The target was the TonB-dependent receptor plug domain-containing protein from a Marinimicrobia bacterium.

Target sequence: MKTKLILLIGIFLFSSCTSNGAERKQMKPRNFISEEEIQEFDTAQSAMDVVELARPAWLRAKGLVISVYLNGIHLGGEEQLDNVSVYSIKELRFLTPSEATTLYGTGAGFGGTIDIKSH

Starting minibinder sequence: SPSIEEAKDLALERLLRDLQEALKRGVFTPEQGLKAAIALLLKLDIFEENGLEAFEKDFDEEYPEDDAGRFIKRRIQRQKKFVVDYVRNN

A model of the two together, with the target as the first chain:
């Protein structure tokens, strides 16, 4: 089972890789994920999944704190992204520390802010 | 047992779906995806050989701290939790 399964996995993954990278085109804002784009992610269950698939760069904080807000309420650090259901999300936006300070005041982390609006 | 075999098949199918979508979007290379699928199979062997308690305690092979490693680690952990929950509830 395992040997045949490994071979099938390898063939399956390589076949999927040939589906073109057209979906990777840079026609979408880097600091914004729209409701329409969220609908493209078949395997996403949470906001964390959406960010990892669409904008992994938002999570590259190099030890700096990334703050998460939902409808203007500070949830905490990046781990809170797993607590927001993909089905509740209307859009996500990435804010620099200065942008977050303008919107929400002091207390946002220096790794930037993921600002979530729900339906 | 039948529930263990079923849990393993479902976990692998779920991981493969995750990997396919990530590959389509360029999150990691096919080689990294294949490595991830093999890693899950090896962790499932721990369950067969050493039981549920050993499988629950088997945490984390070290993964690169890049985007690919982060994604792969989270999705393997998700499948480990799925297997544990499935066997306990069935």
């Amino acid at each position: 089972m395992k040997t045949k399964l490994i071979l099938l996995i390898g063939i399956f993954l390589f076949s999927s890789c040939t589906s073109n990278g057209a979906e990777r085109k840079q026609m979408k804002p880097r600091n914004f994920i729209s409701e329409e784009e969220i609908q493209e992610f078949d395997t996403a269950q949470s906001a964390m999944d959406v960010v990892e698939l669409a904008r992994p760069a938002w999570l590259r904080a190099k030890g700096l704190v990334i703050s998460v807000y939902l409808n203007g309420i500070h949830l905490g650090g990046e781990e809170q992204l797993d607590n927001v259901s993909v089905y509740s999300i209307k859009e996500l936006r990435f804010l620099t520390p200065s942008e977050a300070t303008t919107l929400y005041g002091t207390g946002a982390g220096f790794g930037g802010t993921i600002d979530i609006k729900s339906h | 047992s039948p529930s263990i075999e079923e849990a393993k098949d479902l976990a692998l199918e779920r991981l493969l779906r995750d990997l396919q979508e990530a590959l389509k979007r360029g999150v990691f290379t096919p080689e990294q995806g294949l490595k991830a699928a093999i890693a899950l199979l090896l962790k499932l062997d721990i369950f067969e050989e050493n039981g549920l308690e050993a499988f629950e305690k088997d945490f984390d092979e070290e993964y690169p701290e890049d985007d690919a490693g982060r994604f792969i680690k989270r999705r393997i952990q998700r499948q480990k939790k799925f297997v544990v929950d499935y066997v306990r509830n069935n």

All structures and outcomes described here were computed rather than measured, and remain unverified predictions.

The first mutant carried p.Arg74Met in helix 4 of the binder, where the arginine had formed salt bridges with target Asp49, Glu52 and Asp82 and rested against Met48. Predicted affinity decreased sharply, and the mutant could not be placed on the target with confidence. Methionine is long and flexible like arginine but uncharged, so the likely cost was the loss of a counterion for three clustered carboxylates.

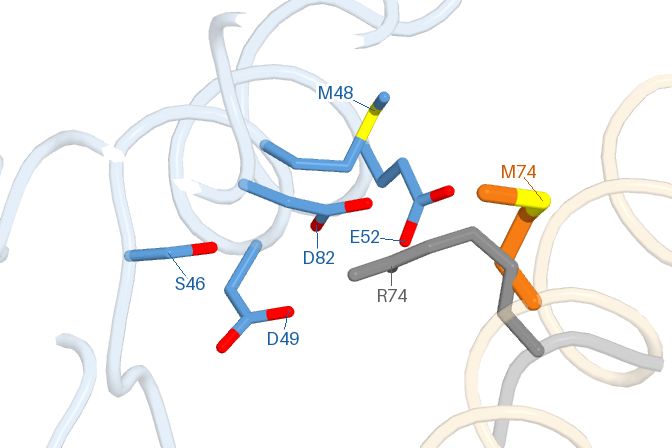
The p.Arg74Met site, with the old side chain in gray, the new one in orange and target residues, including Met48, Asp49, Glu52 and Asp82, in blue. Dashes in these pictures mark polar contacts in a single prediction; the text counts only contacts that most of the models share.

The next mutant combined p.Asp9Lys, p.Pro30Phe and p.Arg74Tyr. Binder Asp9 had grazed target Met1, Pro30 had lain against target Phe14 and Cys17, and Arg74 had engaged the acidic cluster. The combination was predicted to weaken binding. No reliable complex emerged, and although the three effects could not be separated, the result again fitted a need for positive charge at position 74.

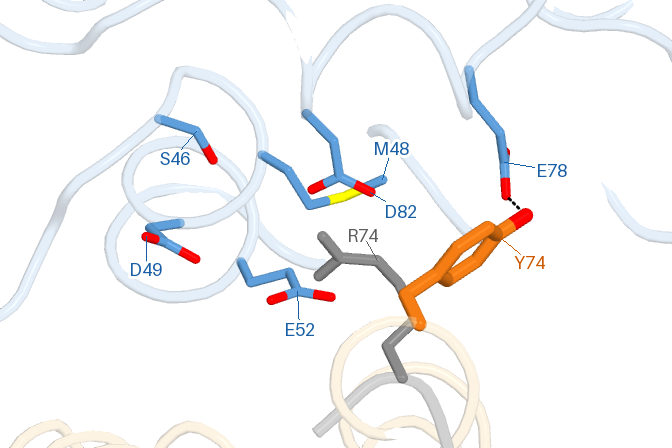
The p.Arg74Tyr site with target Met48, Asp49, Glu52, Glu78 and Asp82.

The substitution p.Phe71Trp enlarged a helix 4 ring that had packed against target Glu52 and Leu53. It was computed to be highly unfavorable, and left the binding mode uncertain. Since aromatic character was retained, the indole may simply have been too large for the space available.

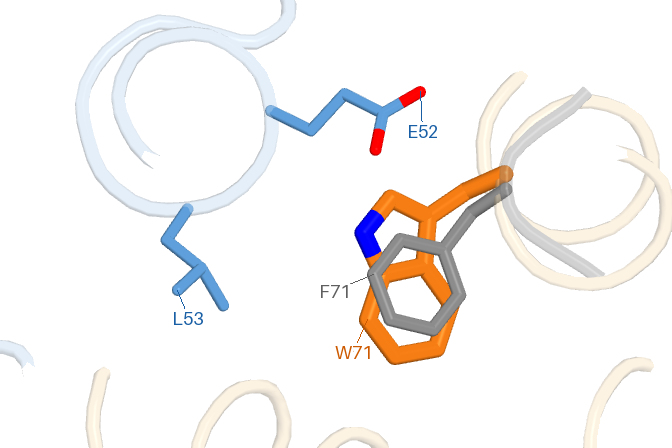
The p.Phe71Trp site with target Glu52 and Leu53.

Three charges were removed together by p.Asp9Val, p.Arg25Pro and p.Arg75Val. Whereas binder Asp9 had only brushed target Met1, Arg25 had paired with target Glu23 and Glu40 and leaned on Phe41, and binder Arg75 had paired with target Asp49. This mutant was expected to be a much weaker binder, and had no well-defined position on the target. Lost salt bridges and distortion of the end of helix 1 by proline were both plausible causes.

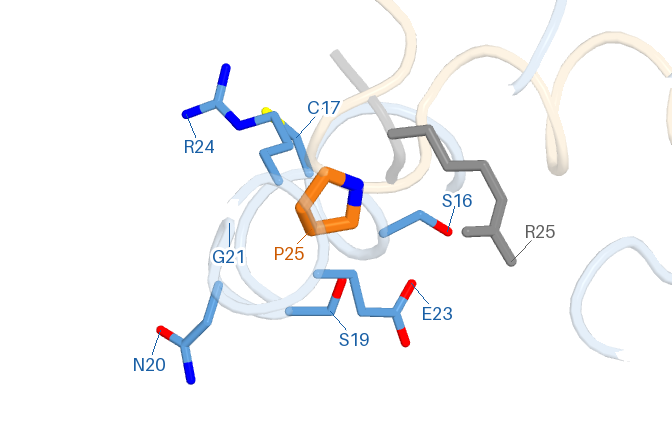
The p.Arg25Pro site, laid onto the parent's pose, with target Ser19, Asn20, Glu23 and Arg24.

Another mutant joined p.Asp9Leu, at that same marginal contact, with p.Glu21Met and p.Arg70Pro. Binder Glu21 had hydrogen-bonded to the backbone of target Asp42 and Thr43 and to the Thr43 side chain, while binder Arg70 had formed salt bridges with target Glu52 and Glu78 and touched Leu59. The set was predicted to be strongly deleterious. No dependable structure was obtained, but methionine cannot reproduce a carboxylate's hydrogen bonds, and proline may have disrupted helix 4.

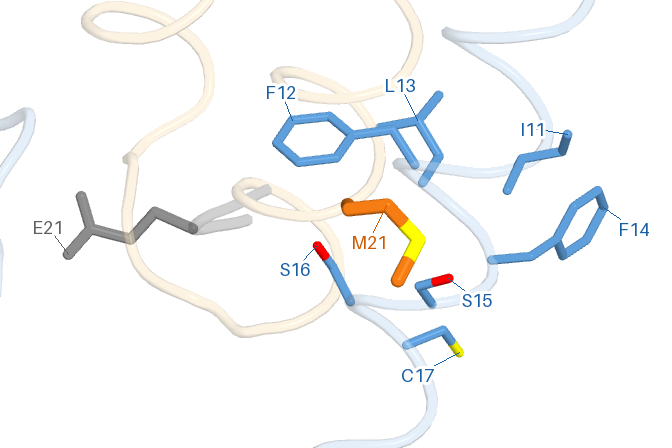
The p.Glu21Met site, laid onto the parent's pose, with target residues Ile11 through Cys17.

In helix 2, p.Glu48Trp replaced a glutamate that had scarcely reached target Lys2. Predicted affinity decreased. The tryptophan lay against target Met1, while distant contacts shifted: binder Leu23 traded target Leu13 for Phe12, and binder Pro30 left target Cys17. With both gains and losses, the contacts offered no clear explanation.

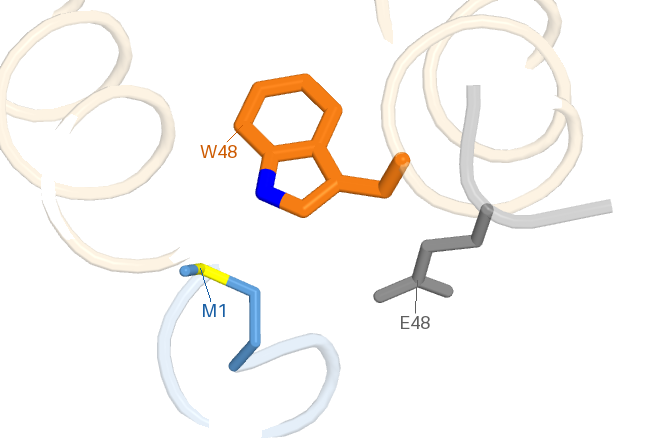
The p.Glu48Trp site with target Met1, the parent being laid onto the mutant's pose.

The substitution p.Arg25Tyr exchanged the helix 1 arginine that had contacted target Glu23, Glu40 and Phe41. Predicted affinity increased greatly, and this mutant replaced the starting design as the parent sequence. The tyrosine gave up both salt bridges but still packed against target Phe41 and hydrogen-bonded to the Glu40 backbone, and it added a backbone hydrogen bond with target Arg24. An aromatic ring probably suited the surface around Phe41 better than a flexible, charged chain that is costly to desolvate.

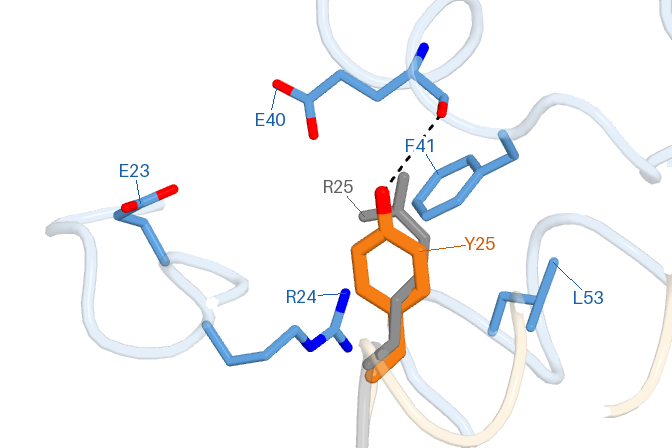
The p.Arg25Tyr site with target Glu23, Arg24, Glu40, Phe41 and Leu53.

On this background, p.Leu16Thr, p.Ala22Gly and p.Pro30Ala were introduced together. In the parent, Leu16 had rested on target Phe12, Ala22 had skimmed target Leu53, and Pro30 had lacked a consistent partner. The trio was predicted to be beneficial and was carried forward. The new residues made only light contacts: Thr16 with target Leu8 and Ile11, Gly22 with target Leu53, and Ala30 with target Phe12 and Ser16. Elsewhere, binder Glu5, Glu21 and Leu41 gained contacts with target Lys4, Leu53 and Met1, respectively. The helices may have settled into a better fit, although no single substitution could be credited.

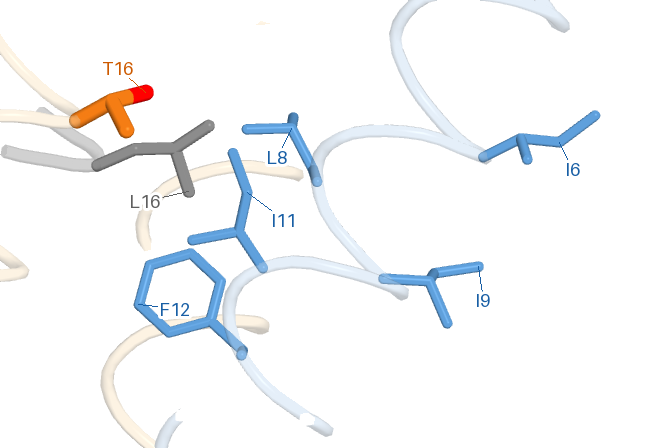
The p.Leu16Thr site with target Leu8, Ile9, Ile11 and Phe12.

The substitution p.Ile76Leu altered a helix 4 residue with no persistent target contact. It was predicted to be neutral, and the parent sequence was retained. Leucine likewise stayed out of the interface, where exchanging two similar hydrophobic side chains presumably mattered little.

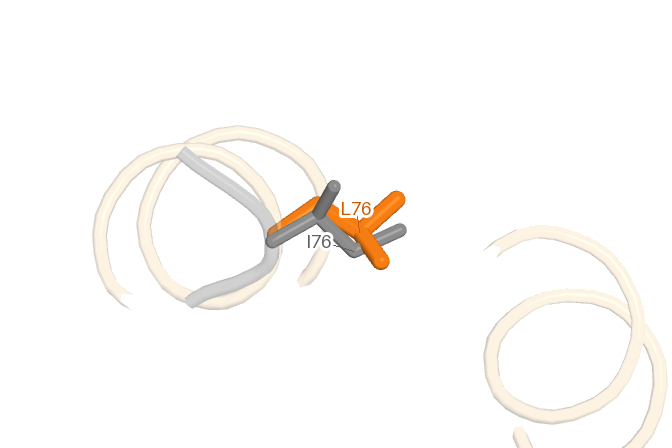
The p.Ile76Leu site, with no target residue near enough to be drawn.

The next mutant bore p.Lys24Asn, p.Arg70Met and p.Phe71Ile. Binder Lys24 had lightly touched target Asn20 and Glu23, Arg70 had lain along target Glu52 and Leu59, and Phe71 had covered target Glu52 and Leu53. These changes were predicted to weaken binding severely. Asn24 remained peripheral, Met70 made no lasting contact, and Ile71 kept only target Glu52; binder Asp67 also lost its packing with target Pro56. The erosion of helix 4 contacts seemed the likeliest cause.

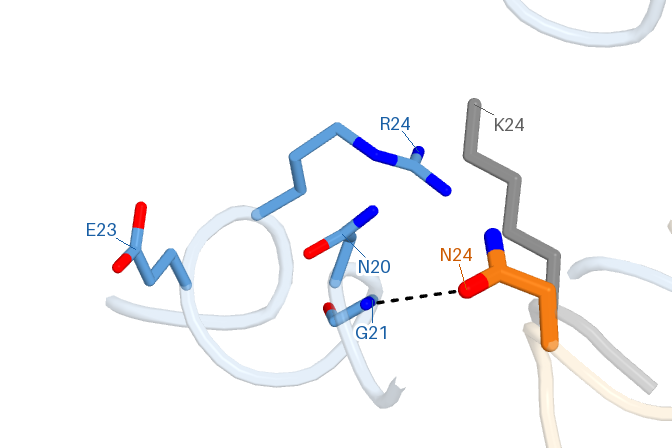
The p.Lys24Asn site with target Asn20, Gly21, Glu23 and Arg24.

With p.Arg75Thr, a short polar residue replaced an arginine that had formed salt bridges with target Asp49 and Glu52. A large decrease in predicted affinity followed. Threonine did not engage the target, and binder Arg70 also slipped off target Glu52. The acidic patch apparently required reach and positive charge here, consistent with the earlier mutant containing p.Arg75Val.

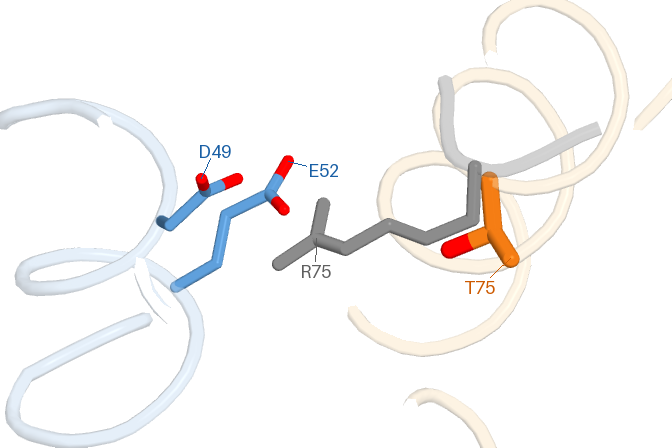
The p.Arg75Thr site with target Asp49 and Glu52.

The substitutions p.Asp9Glu, p.Tyr25Phe and p.Gly33Ala came as a group. In the parent, Asp9 had paired with target Lys4, Tyr25 had contacted target Arg24 and Phe41, and Gly33 had just reached target Phe12. Predicted affinity was essentially unchanged, and none was kept. Glu9 lost the salt bridge and Ala33 remained marginal, while Phe25 packed against target Arg24, Phe41 and Leu53. The ring at position 25 thus appeared more important than its hydroxyl, though opposing effects could have canceled.

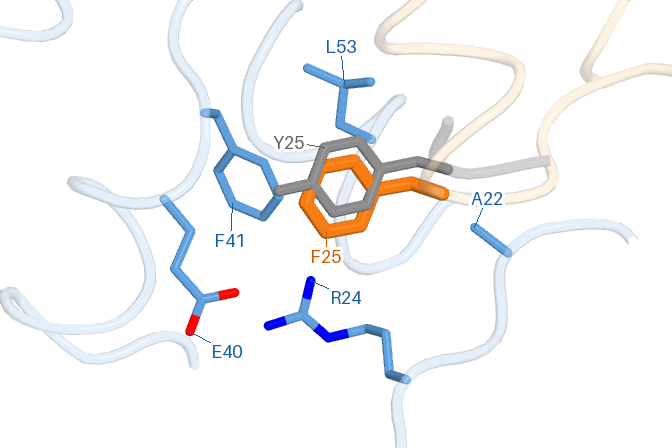
The p.Tyr25Phe site with target Arg24, Glu40, Phe41 and Leu53.

The single substitution p.Arg70Val shortened a side chain that had packed against target Glu52 and Leu59 and hydrogen-bonded to the Leu59 backbone. The mutant was expected to be a far weaker binder. Valine retained only a glancing contact with target Glu52. Loss of the hydrogen-bonding guanidinium group, shared with the earlier methionine and proline mutants, was a likely reason, perhaps compounded by valine's low helix propensity.

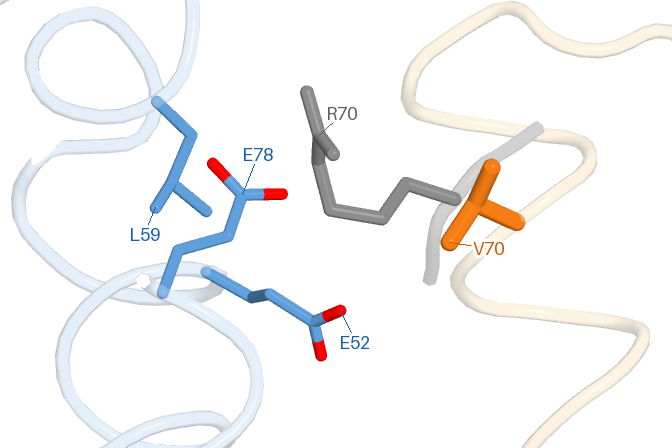
The p.Arg70Val site with target Glu52, Leu59 and Glu78.

Nearby, p.Asp67Trp replaced an aspartate that had sat against target Pro56 and formed a salt bridge with Arg60. The change was computed to be unfavorable. Tryptophan packed against target Leu59 and Arg60, while binder Arg70 lost its packing with target Glu52 and Leu59. The added surface apparently did not repay a broken ion pair and a disturbed neighbor.

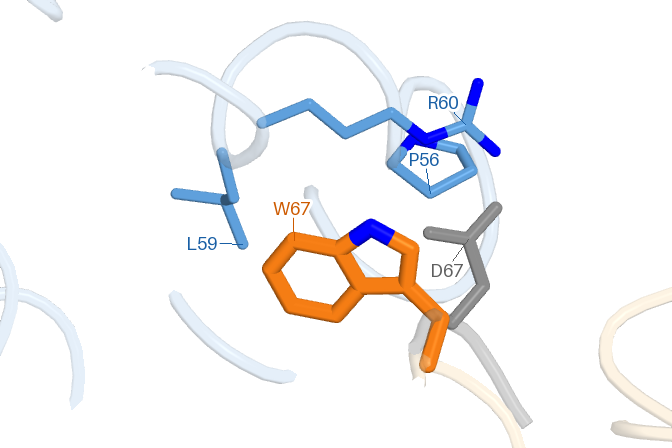
The p.Asp67Trp site with target Pro56, Leu59 and Arg60.

In the loop after helix 1, p.Val27Ala trimmed a residue that had leaned on target Leu53. It was predicted to be deleterious. Alanine had no stable contact with the target, suggesting that the two missing methyl groups had supplied useful hydrophobic packing.

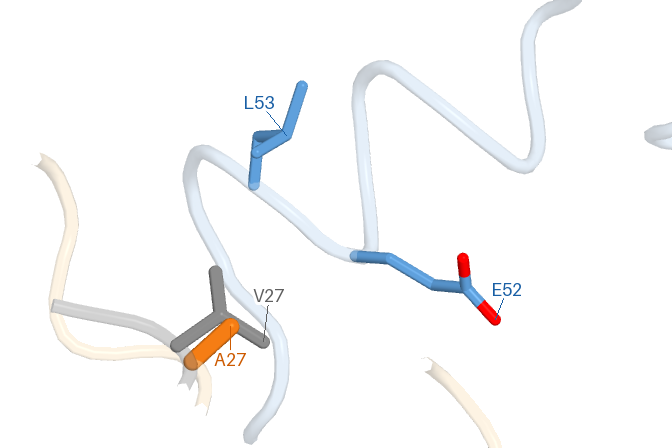
The p.Val27Ala site with target Glu52 and Leu53.

The substitution p.Lys24Arg preserved the charge of a residue that had hovered near target Asn20 and Glu23. It left predicted affinity about the same and was not adopted. Arginine formed a salt bridge with target Glu23, but binder Val27 lost its contact with target Leu53. Either these changes offset each other, or a peripheral ion pair was worth little.

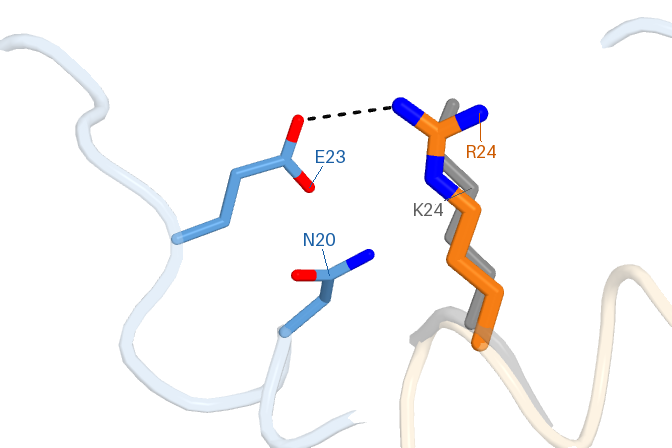
The p.Lys24Arg site with target Asn20 and Glu23.

A further mutant combined p.Gly33Leu, p.Asp45Ile and p.Asp67Tyr. Binder Gly33 had grazed target Phe12, Asp45 had touched target Met1, and Asp67 had engaged target Pro56 and Arg60. Predicted affinity decreased steeply. Leu33 packed against target Phe12, Ile45 disengaged, and Tyr67 contacted target Leu59 and Arg60 without the salt bridge. Binder Leu34 and Ala37 lost target Ile9 and Leu8, respectively, so bulk at position 33 may have displaced helix 2, adding to the loss of charge at position 67.

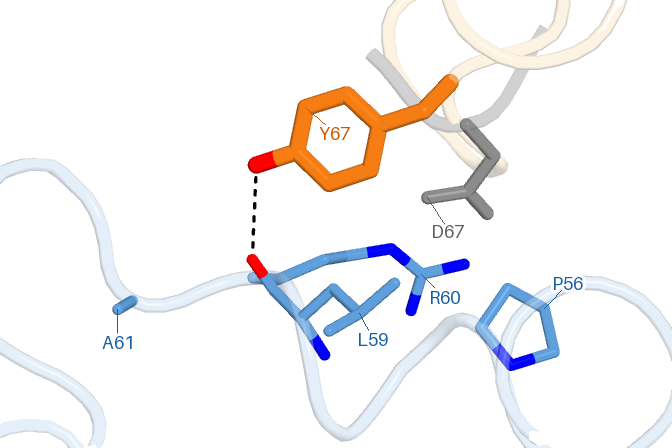
The p.Asp67Tyr site with target Pro56, Leu59, Arg60 and Ala61.

In helix 1, p.Leu23Val shortened a side chain that had rested on target Phe12. It was predicted to strengthen binding and entered the parent sequence. Valine itself only brushed target Phe12 and Ser19, but binder Thr16, Gln20 and Ala37 all gained packing against that phenylalanine. The smaller residue probably let the ring settle between helices 1 and 2.

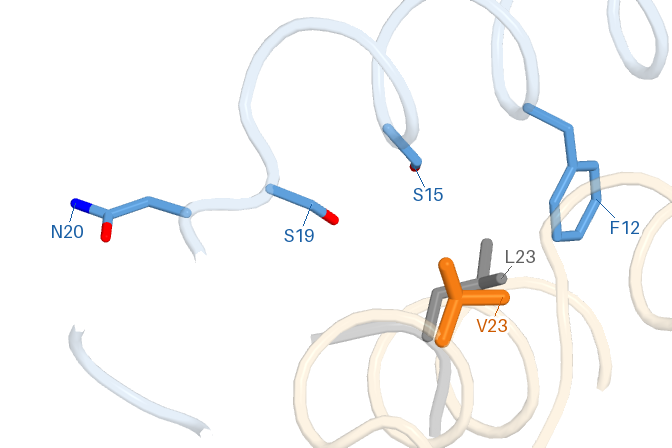
The p.Leu23Val site with target Phe12, Ser15, Ser19 and Asn20.

The best design overall carried p.Leu16Thr, p.Ala22Gly, p.Leu23Val, p.Arg25Tyr and p.Pro30Ala. Its interface was modeled with confidence, and it was expected to be a much stronger binder than the starting design.

Final sequence: SPSIEEAKDLALERLTRDLQEGVKYGVFTAEQGLKAAIALLLKLDIFEENGLEAFEKDFDEEYPEDDAGRFIKRRIQRQKKFVVDYVRNN

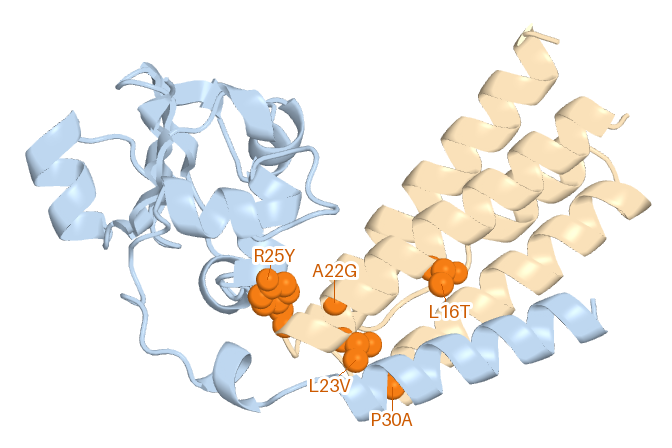
The whole final complex, with the target in pale blue, the binder in pale orange and side chains that differ from the start as orange spheres.

Taken together, the predictions favored a binder whose helix 4 presented arginines at positions 70, 74 and 75 to the acidic target surface around Asp49, Glu52 and Asp82. Binder Arg78 joined this network but was never varied. Alongside them, the preferred residues were aspartate at position 67, opposite target Arg60, and phenylalanine at 71 and valine at 27, near target Leu53. An aromatic ring was favored at position 25, against target Phe41, while binder Glu21 supplied hydrogen bonds to the same target loop, although its contribution was not isolated.

Around target Leu8, Ile11 and Phe12, the predictions favored compact binder side chains, most clearly valine at position 23, that left room for helices 1 and 2 to share the packing. They argued against neutralizing the tested helix 4 arginines, enlarging Phe71, trimming Val27 or placing bulky aromatic residues at binder positions 48 and 67, even where those rings made new contacts.